User: The site on this target is awkward. Methionines and other greasy side chains lie beside histidines, arginines, aspartates and exposed loop backbone, so a binder has to cover the oily part without stranding the polar groups. The target is a tRNA (guanine-N(1)-)-methyltransferase C-terminal domain-containing protein from Pseudomonadota, and the binder is a 63-residue minibinder.
Target sequence: MADVAVALVHHPILNRSGGTGSTAITPIDVHDFARSCAFYGVGPVYIVHPAPGMHAMVHDMLDYYRSGAGGKRNPARSEVLSAVRMVKSLEEAQAEGDYRLWYTSAAPPGAACTEPSALPKMDGKHLIVFGTGWGLDAKNMPHANGWLSPIEGVGKVRHLSVRGALAIYLDRLQLKD
Starting binder sequence: GKEEVFKRIADILEEEGLLDVMSEIAKENYARYFARKFGISEKEVFEFLKELVPFDEDYDDIY

Folding the sequences together gives this model.
């Protein structure tokens, strides 16, 4: 298994006006990140939000998803979610695994990007970082090793959901080689 | 009363920094959470959250 983990950042993110903001953690994002990462043998999944009350509320909501709508246990959901780690900051996630950070964006700054397939071939542990809201507020985040090559669409729709972007990046890692 | 519960919900959201950006899906999930926690209508909490947290363009969290 490659030494690749992912982070979903809820703060600091860009708001619609380009300023710094926070987003609420949504259980569907957490579940889909955990399921997709487990499918590809990638983990842990770091959910980044500075507020400890936010972590407690999301934990309670995820218990509902693990039990299903009728409150019945669902062991597959419980196992998948065991790889989820709530952290207060990206720095906390980075320190936990001594990760090299790789930022994602539909419009990365500068010209030089790294192909996702290069990461498993590098030494060390890698953390692929995804934003919420209008994207990562990189000016207020740790210095990264680099930005991953963006996913480029050919249609009229400008944006992917972050859950869709995750799945594409996971596949582009080419871990089965 | 119901007014006291909505004030408590707003206070919790403010304390946790959640009043900046909340997607419509997030509002549905948090409405369900608060409705269960306080024993009140999920639909009424959802409508309260729509008024409390400014409307953004209708995204799930985007790439």
């Amino acid at each position: 298994m490659a030494d690749v983990a992912v982070a979903l950042v809820h703060h600091p993110i860009l708001n619609r006006s380009g300023g710094t903001g926070s987003t609420a953690i949504t259980p569907i994002d957490v579940h889909d990140f955990a399921r997709s990462c487990a499918f590809y043998g990638v983990g842990p999944v770091y959910i980044v939000h500075p507020a400890p009350g936010m972590h407690a509320m999301v934990h309670d909501m995820l218990d509902y998803y693990r039990s299903g709508a009728g409150g019945k246990r669902n062991p597959a959901r419980s196992e998948v979610l065991s790889a989820v780690r709530m952290v207060k900051s990206l720095e906390e996630a980075q320190a936990e695994g001594d990760y090299r950070l790789w930022y994602t964006s539909a419009a990365p700054p500068g010209a030089a990007c790294t192909e996702p397939s290069a990461l498993p071939k590098m030494d060390g542990k890698h953390l692929i970082v995804f934003g919420t809201g209008w994207g990562l507020d990189a000016k207020n985040m740790p210095h990264a090793n680099g930005w991953l090559s963006p996913i480029e669409g050919v249609g009229k729709v400008r944006h992917l959901s972050v859950r869709g972007a995750l799945a594409i990046y996971l596949d582009r890692l080419q871990l089965k080689d | 009363g119901k007014e006291e519960v909505f004030k408590r919900i707003a206070d919790i959201l403010e304390e946790e920094g959640l009043l900046d950006v909340m997607s419509e899906i997030a509002k549905e999930n948090y409405a369900r959470y608060f409705a269960r926690k306080f024993g009140i209508s999920e639909k009424e909490v959802f409508e309260f959250l729509k008024e409390l947290v400014p409307f953004d363009e209708d995204y799930d969290d985007i790439y």
What can be said about how the starting design sits?

Reply: Very little, because the model finds no placement it trusts. Everything here, poses and binding outcomes alike, is computed; none of it is measured at the bench.

User: The first candidate makes two changes in the binder's second helix: alanine 26 to histidine and asparagine 29 to tyrosine. With no reliable pose, the old contacts are unknown. Is the pair beneficial, detrimental or neutral?

Reply: Neutral, as predicted, so the starting design remains the best design so far. The new pose is no more trustworthy, and the contacts can't explain the result.

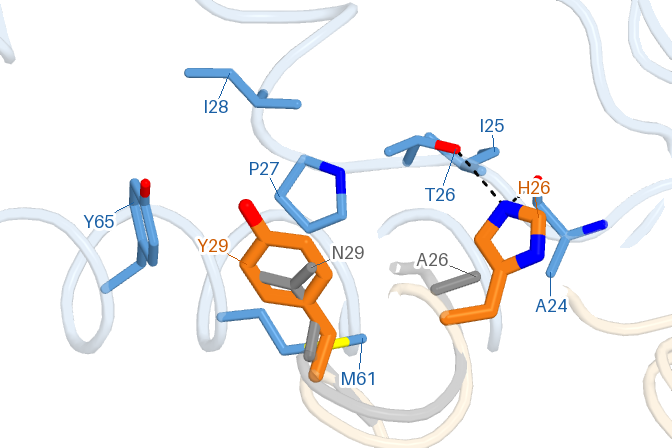
Binder alanine 26 to histidine and asparagine 29 to tyrosine, old side chains gray and new ones orange, near target residues Ala24 to Ile28, Met61 and Tyr65 in blue. In every panel, a dashed line is a polar contact in that particular model; the text goes by what most predictions agree on, which may be fewer bonds.

User: Next, tyrosine 30 to phenylalanine in helix 2, together with tyrosine 59 to proline in the loop near the end of the chain. The old contacts are still unknown. Keep the candidate or drop it?

Reply: Drop it; predicted binding suffers. There is again no dependable pose, so neither change can be blamed separately. Phenylalanine lacks tyrosine's hydroxyl, and proline restricts the backbone; either could matter.

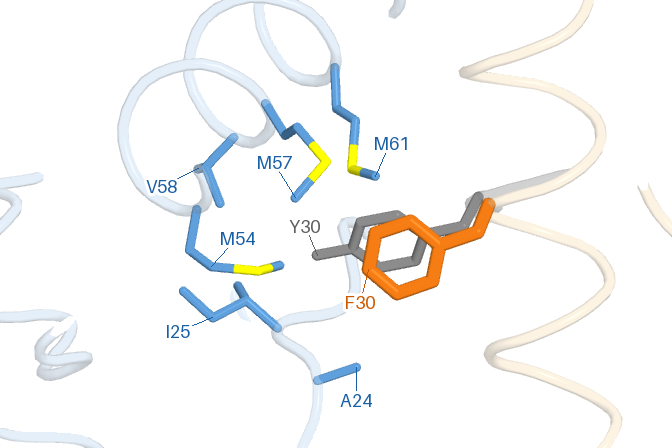
Binder tyrosine 30 to phenylalanine, near target Ala24, Ile25, Met54, Met57, Val58 and Met61.

User: Now a single change to the starting design: glutamate 16 to phenylalanine, in helix 1. Glutamate's contacts are unknown too. What outcome would you anticipate for binding?

Reply: An improvement, by prediction, and this becomes the best design so far. The model now gives a usable pose. Phe16 lies against target Ala51, Gly53, Met54 and Met57, while its backbone hydrogen-bonds to His49. A likely reason is that an aromatic ring suits this greasy patch better than a charged side chain.

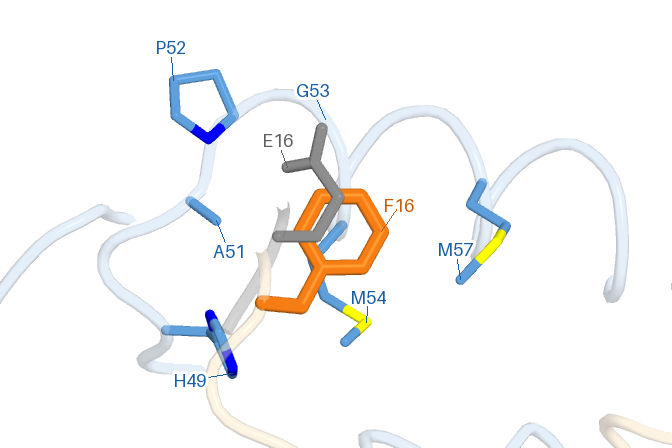
Binder glutamate 16 to phenylalanine, near target His49, Ala51, Pro52, Gly53, Met54 and Met57.

User: With a pose to work from, take tyrosine 33 to glutamine in helix 2. Tyr33 rests against target Met57, Asp60 and Met61. Beneficial, detrimental or neutral?

Reply: Detrimental, with a large predicted loss; the best design so far keeps Tyr33. The confident pose disappears, so there are no new contacts to read. Glutamine has no aromatic ring to offer the two methionines, which may be the trouble.

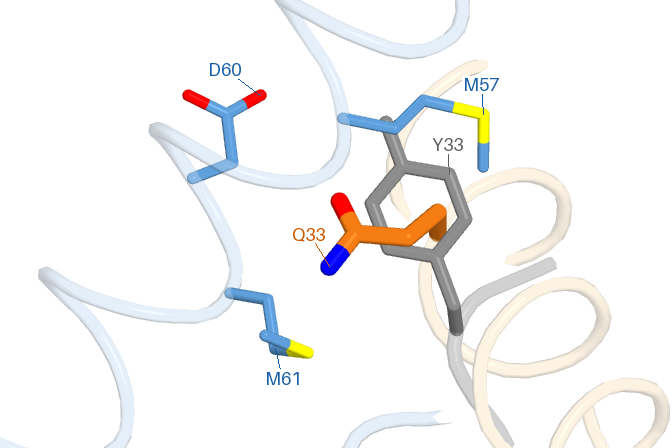
Binder tyrosine 33 to glutamine, near target Met57, Asp60 and Met61.

User: One position along, phenylalanine 34 to threonine. Phe34 touches only Met57 on the target. Would you keep that change or drop it?

Reply: Drop it; predicted binding falls sharply, and Phe34 stays. The pose is lost again. Threonine is smaller and more polar, which probably suits Met57 less well, though one contact seems little to account for so large a drop.

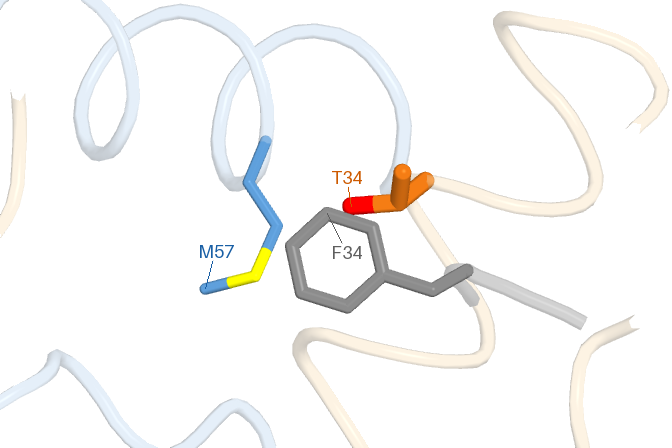
Binder phenylalanine 34 to threonine, near target Met57.

User: Consider tyrosine 30 to aspartate, also in helix 2. Tyr30 packs against target Ala24, Ile25, Met54, Met57 and Met61, and its side chain hydrogen-bonds to the backbone of Ile25. What would you anticipate?

Reply: A steep decline, according to the predictions, so Tyr30 stays in the best design so far. No trustworthy pose remains. Aspartate puts a negative charge among mostly greasy neighbors, a plausible reason for the loss.

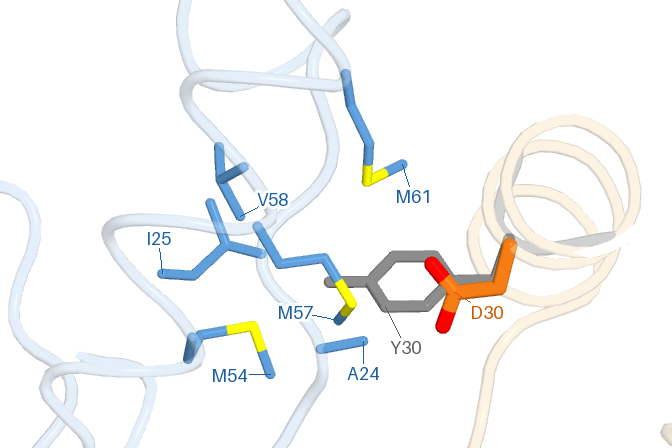
Binder tyrosine 30 to aspartate, laid onto the earlier design's pose, near target Ala24, Ile25, Met54, Met57, Val58 and Met61.

User: Back to the residue that meets Met57: phenylalanine 34 to tyrosine, which keeps the ring and adds a hydroxyl. Which label fits?

Reply: Detrimental, in the model's ranking, though less severely than threonine. Phe34 is retained. The confident pose goes once more, so the reason is tentative: the added polar group may be unwelcome here.

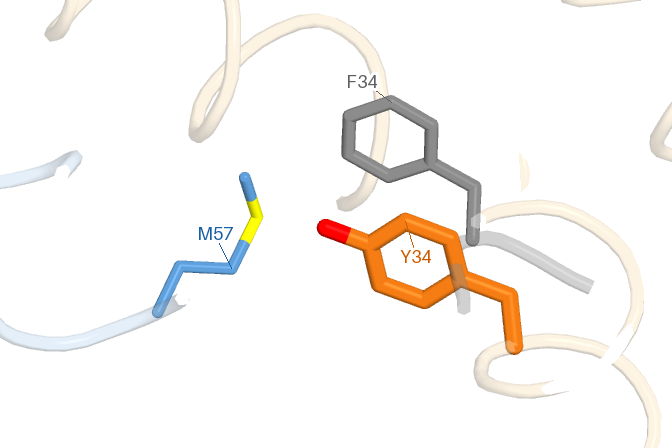
Binder phenylalanine 34 to tyrosine, near target Met57.

User: Now leucine 18 to isoleucine, in the loop after helix 1. Leu18 packs on target Thr23, Ala24 and Met54. Keep or drop?

Reply: Either way; predicted binding doesn't shift, and leucine stays in the best design so far. Ile18 keeps those three contacts and adds Ser22, while Phe16 loses Ala51 and Ile62 loses its contacts with Gly133 and Trp134. The two side chains are alike in size and greasiness, which fits a neutral result.

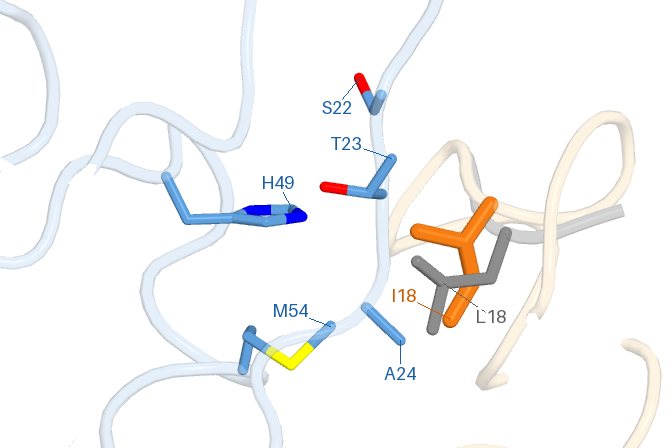
Binder leucine 18 to isoleucine, near target Ser22, Thr23, Ala24, His49 and Met54.

User: A double change follows: phenylalanine 16 to tyrosine and tyrosine 30 to phenylalanine. Phe16 covers Ala51, Gly53, Met54 and Met57, with its backbone bonded to His49; Tyr30 has the greasy contacts and Ile25 hydrogen bond already described. What would you expect?

Reply: A decline, by prediction, and neither change is carried forward. Tyr16 keeps its packing and gains a side-chain hydrogen bond to the backbone of Gly53, but the His49 bond is gone. Phe30 loses Ile25 altogether. The lost hydrogen bonds may contribute, but the pair can't be separated.

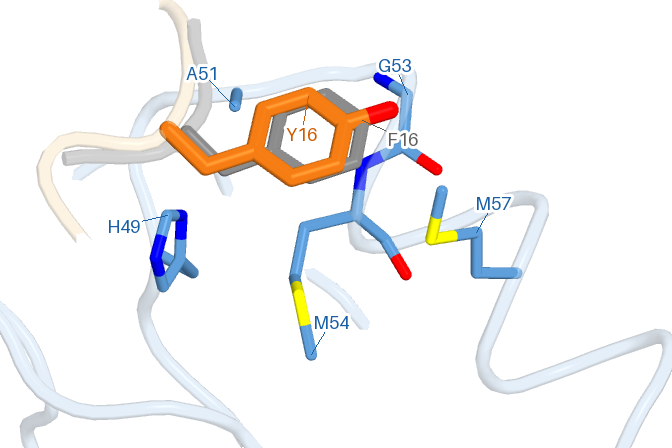
Binder phenylalanine 16 to tyrosine, near target His49, Ala51, Gly53, Met54 and Met57.

User: Take alanine 26 to leucine in helix 2. Ala26 only grazes target Ala24 and Thr26. Beneficial, detrimental or neutral?

Reply: Detrimental, as computed, so the alanine stays. Leu26 does pack more fully on Ala24 and Thr26. Elsewhere, though, binder Asn29 loses Pro27, Asp56 loses Trp134 and Ile62 loses a backbone bond to Gly133. The extra bulk may cost more than its own contacts return.

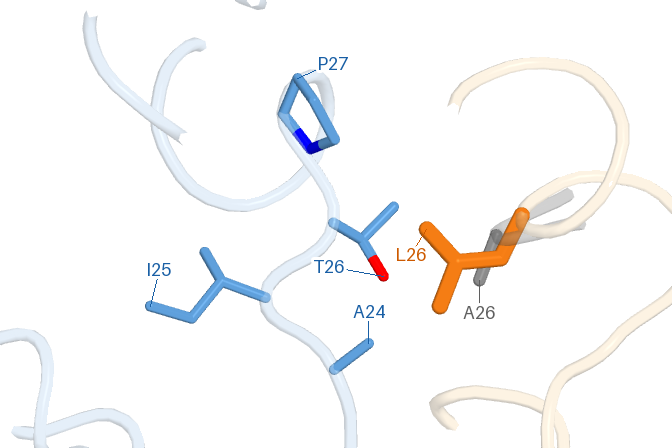
Binder alanine 26 to leucine, near target Ala24, Ile25, Thr26 and Pro27.

User: Tyrosine 33 to arginine might place a positive charge near target Asp60. Tyr33 currently touches that residue along with Met57 and Met61. Keep or drop?

Reply: Drop it; the predicted loss is large, and Tyr33 remains. No confident pose survives to show whether arginine meets Asp60. As with glutamine, the aromatic ring is gone, and its loss beside the methionines may outweigh any gain from charge.

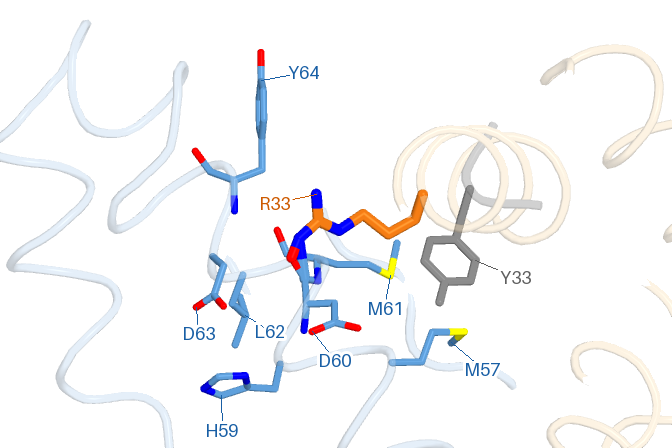
Binder tyrosine 33 to arginine, near target Met57 and His59 to Tyr64.

User: Try phenylalanine 16 to isoleucine, greasy but not aromatic. Phe16 still has its four packing partners and the backbone bond to His49. What outcome would you anticipate?

Reply: A decline, in the predictions; the best design so far keeps phenylalanine. Ile16 packs on the same four residues but loses the His49 bond. Binder Leu18, Val21 and Asp56 also each lose a contact. Isoleucine's smaller, non-aromatic side chain may fill this patch less well.

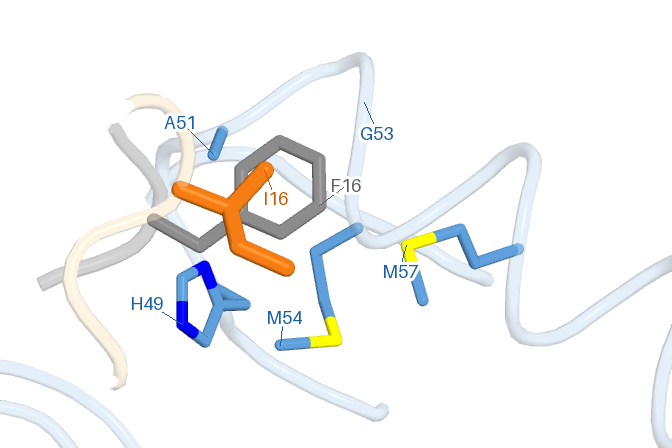
Binder phenylalanine 16 to isoleucine, near target His49, Ala51, Gly53, Met54 and Met57.

User: Asparagine 29 to isoleucine comes next, in helix 2. Asn29 packs only on target Pro27. Which label?

Reply: Beneficial, by prediction, and the Ile29 design becomes the best design so far. Ile29 reaches Thr26 and Ile28 as well as Pro27. A few contacts elsewhere are lost, but replacing a polar side chain with a greasy one plausibly suits proline and isoleucine.

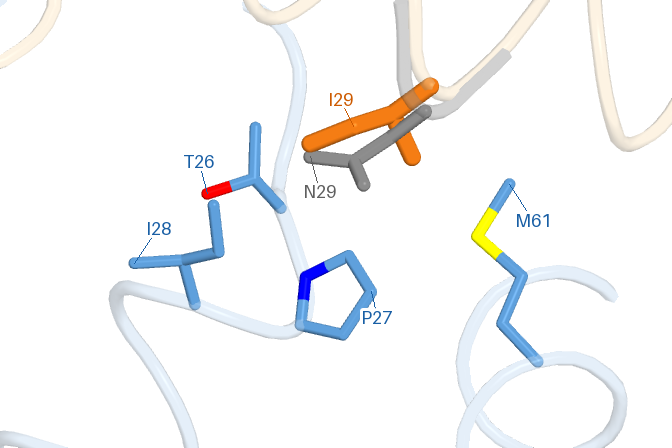
Binder asparagine 29 to isoleucine, near target Thr26, Pro27, Ile28 and Met61.

User: From that design, change leucine 18 to tyrosine and isoleucine 62 to tyrosine, both in loops. Leu18 packs on Thr23, Ala24 and Met54; Ile62 packs on His159. Keep the candidate or drop it?

Reply: Drop it; predicted binding is far weaker, and both old residues stay. Tyr18 keeps its three neighbors, and Tyr62 adds Trp134 to His159. One visible cost is the salt bridge between binder Asp61 and target Arg163, but that may not explain the whole drop, and the two changes can't be told apart.

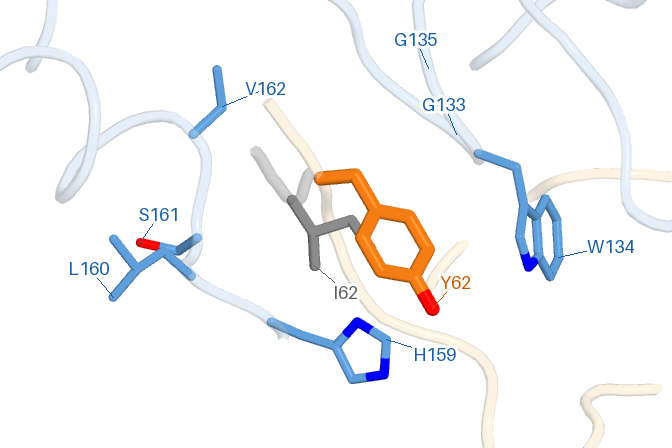
Binder isoleucine 62 to tyrosine, near target Gly133 to Gly135 and His159 to Val162.

User: Another pair: phenylalanine 16 to methionine and isoleucine 29 to phenylalanine. Phe16 covers Ala51, Gly53, Met54 and Met57 and bonds to His49 through its backbone; Ile29 packs on Thr26, Pro27 and Ile28. Your expectation?

Reply: Essentially no change in predicted binding, so the best design so far stands. Met16 keeps everything but Ala51. Phe29 gives up Thr26 and gains Tyr65. Both replacements are large and greasy, which fits the result, though one could be masking the other.

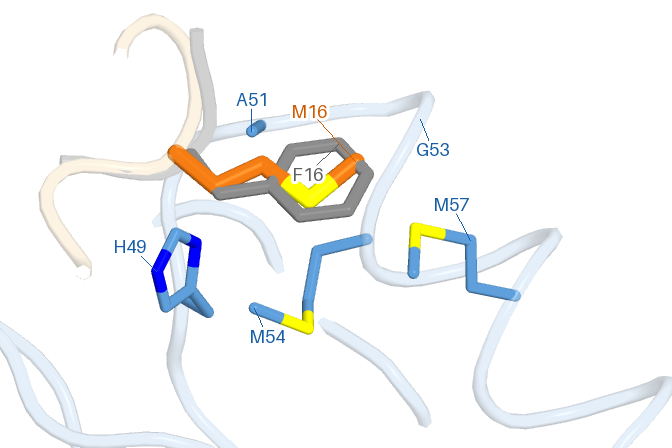
Binder phenylalanine 16 to methionine, near target His49, Ala51, Gly53, Met54 and Met57.

User: What about tyrosine 59 to leucine in the late loop? Tyr59 packs on target Trp134 and shares a backbone-to-backbone hydrogen bond with Gly133. Beneficial, detrimental or neutral?

Reply: Neutral, as modelled, and the tyrosine stays. Leu59 packs on Gly133 but loses both the hydrogen bond and Trp134. The contacts alone would suggest a cost, so they don't explain why the prediction holds level.

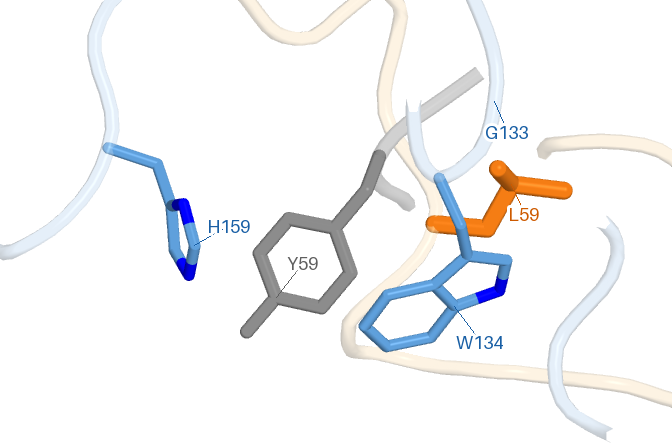
Binder tyrosine 59 to leucine, near target Gly133, Trp134 and His159.

User: Now alanine 26 to tryptophan with phenylalanine 34 to tyrosine. Ala26 skims Ala24 and Thr26; Phe34 packs on Met57. Keep or drop?

Reply: Drop it; the predicted loss is large, and neither change is carried forward. The confident pose vanishes. Tryptophan is far bulkier than alanine, and Tyr34 is already predicted to be harmful alone, so both may contribute.

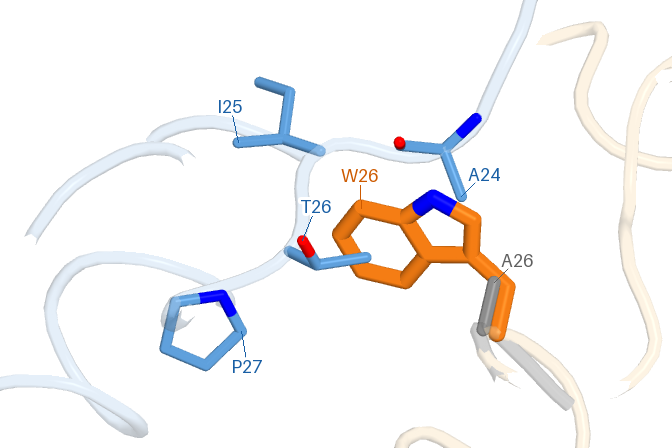
Binder alanine 26 to tryptophan, laid onto the earlier design's pose, near target Ala24, Ile25, Thr26 and Pro27.

User: Then phenylalanine 16 to tryptophan with isoleucine 62 to threonine. Phe16 has its usual four partners and the His49 backbone bond, and Ile62 packs on His159. What would you anticipate?

Reply: An improvement, by prediction; with both changes, this becomes the best design so far. Trp16 keeps every contact Phe16 had, and Thr62 still touches His159. Tryptophan's larger aromatic surface may help, but the pair is never split, so the credit remains open.

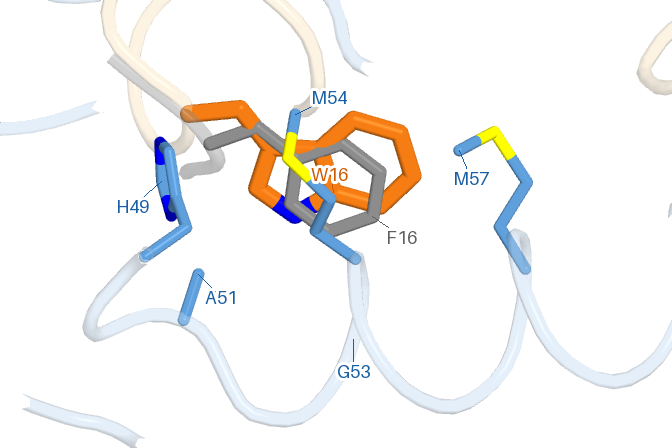
Binder phenylalanine 16 to tryptophan, near target His49, Ala51, Gly53, Met54 and Met57.

User: Finally for helix 1 and helix 2 together, tryptophan 16 to serine and alanine 26 to lysine. Trp16 covers Ala51, Gly53, Met54 and Met57, with its backbone bonded to His49; Ala26 barely meets Ala24 and Thr26. Which label?

Reply: Detrimental, by a wide predicted margin, so Trp16 and Ala26 stay. Ser16 packs only on Met54, with a side-chain hydrogen bond to that residue's backbone. Lys26 packs on Ala24 and hydrogen-bonds to its backbone. The small, polar serine leaves much of the greasy patch uncovered, a likely part of the loss, though lysine's share is unknown.

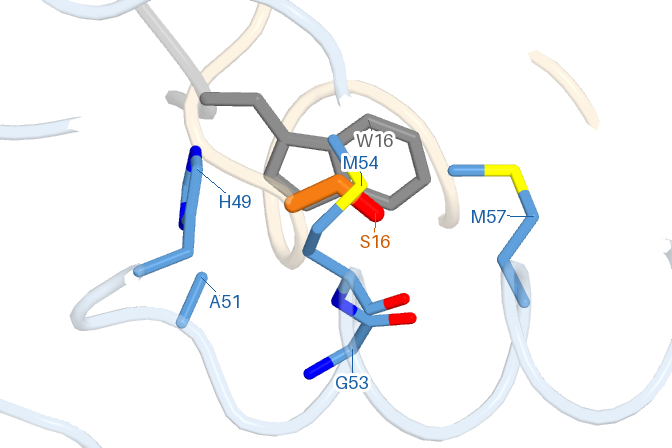
Binder tryptophan 16 to serine, near target His49, Ala51, Gly53, Met54 and Met57.

User: Which design stands at the end, and how does it differ from the start?

Reply: The one with Trp16, Ile29 and Thr62 in place of glutamate, asparagine and isoleucine. It is predicted to bind far better than the starting design, and its modelled pose is confident.
Final binder sequence: GKEEVFKRIADILEEWGLLDVMSEIAKEIYARYFARKFGISEKEVFEFLKELVPFDEDYDDTY

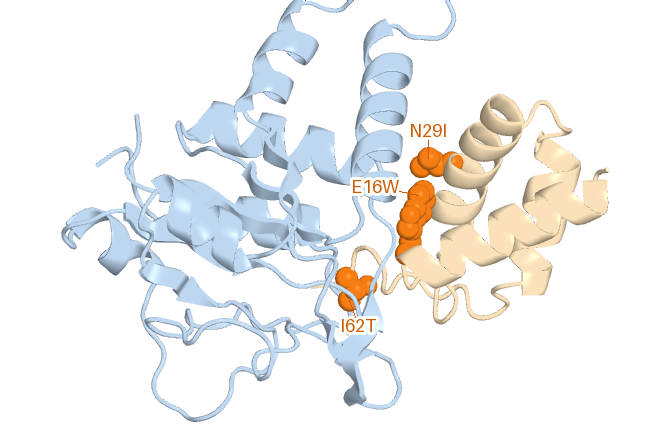
The whole final complex, target pale blue and binder pale orange, with the side chains that differ from the start shown as orange spheres.

User: So what does this target want from a binder?

Reply: The predictions favor a greasy, largely aromatic face on the two helices. Position 16 should carry a large nonpolar side chain over Ala51, Gly53, Met54 and Met57. Phenylalanine clearly beats glutamate and isoleucine there; tryptophan looks better still, but only alongside Thr62.

In helix 2, Tyr33 should stay aromatic beside Met57 and Met61, since glutamine and arginine both fare far worse. Tyr30 combines greasy packing with a hydrogen bond to the backbone of Ile25. Aspartate is strongly disfavored there, and phenylalanine appears only in weaker pairs, so the hydroxyl's value is likely but unproven. Position 29 favors isoleucine over asparagine, against Pro27 and Ile28. Position 34 favors phenylalanine, although its contact with Met57 is absent from the final pose, so its role is less clear. Position 26 is best left small: leucine alone is predicted to hurt, and the tryptophan and lysine pairs do worse.

In the loops, position 18 accepts leucine or isoleucine near Thr23, Ala24 and Met54, and position 59 tolerates leucine. Thr62 is compatible with the best prediction, but its own effect is unknown. Tyr63, which packs on Ala165 and Tyr169 among others, and Asp61, which pairs with Arg163, also hold the final modelled interface, though no change tests either.

What to avoid, then, is charge or small polar side chains facing the methionines, and added bulk at position 26. A new contact isn't enough by itself: Leu26 gains packing and is still predicted to bind less well.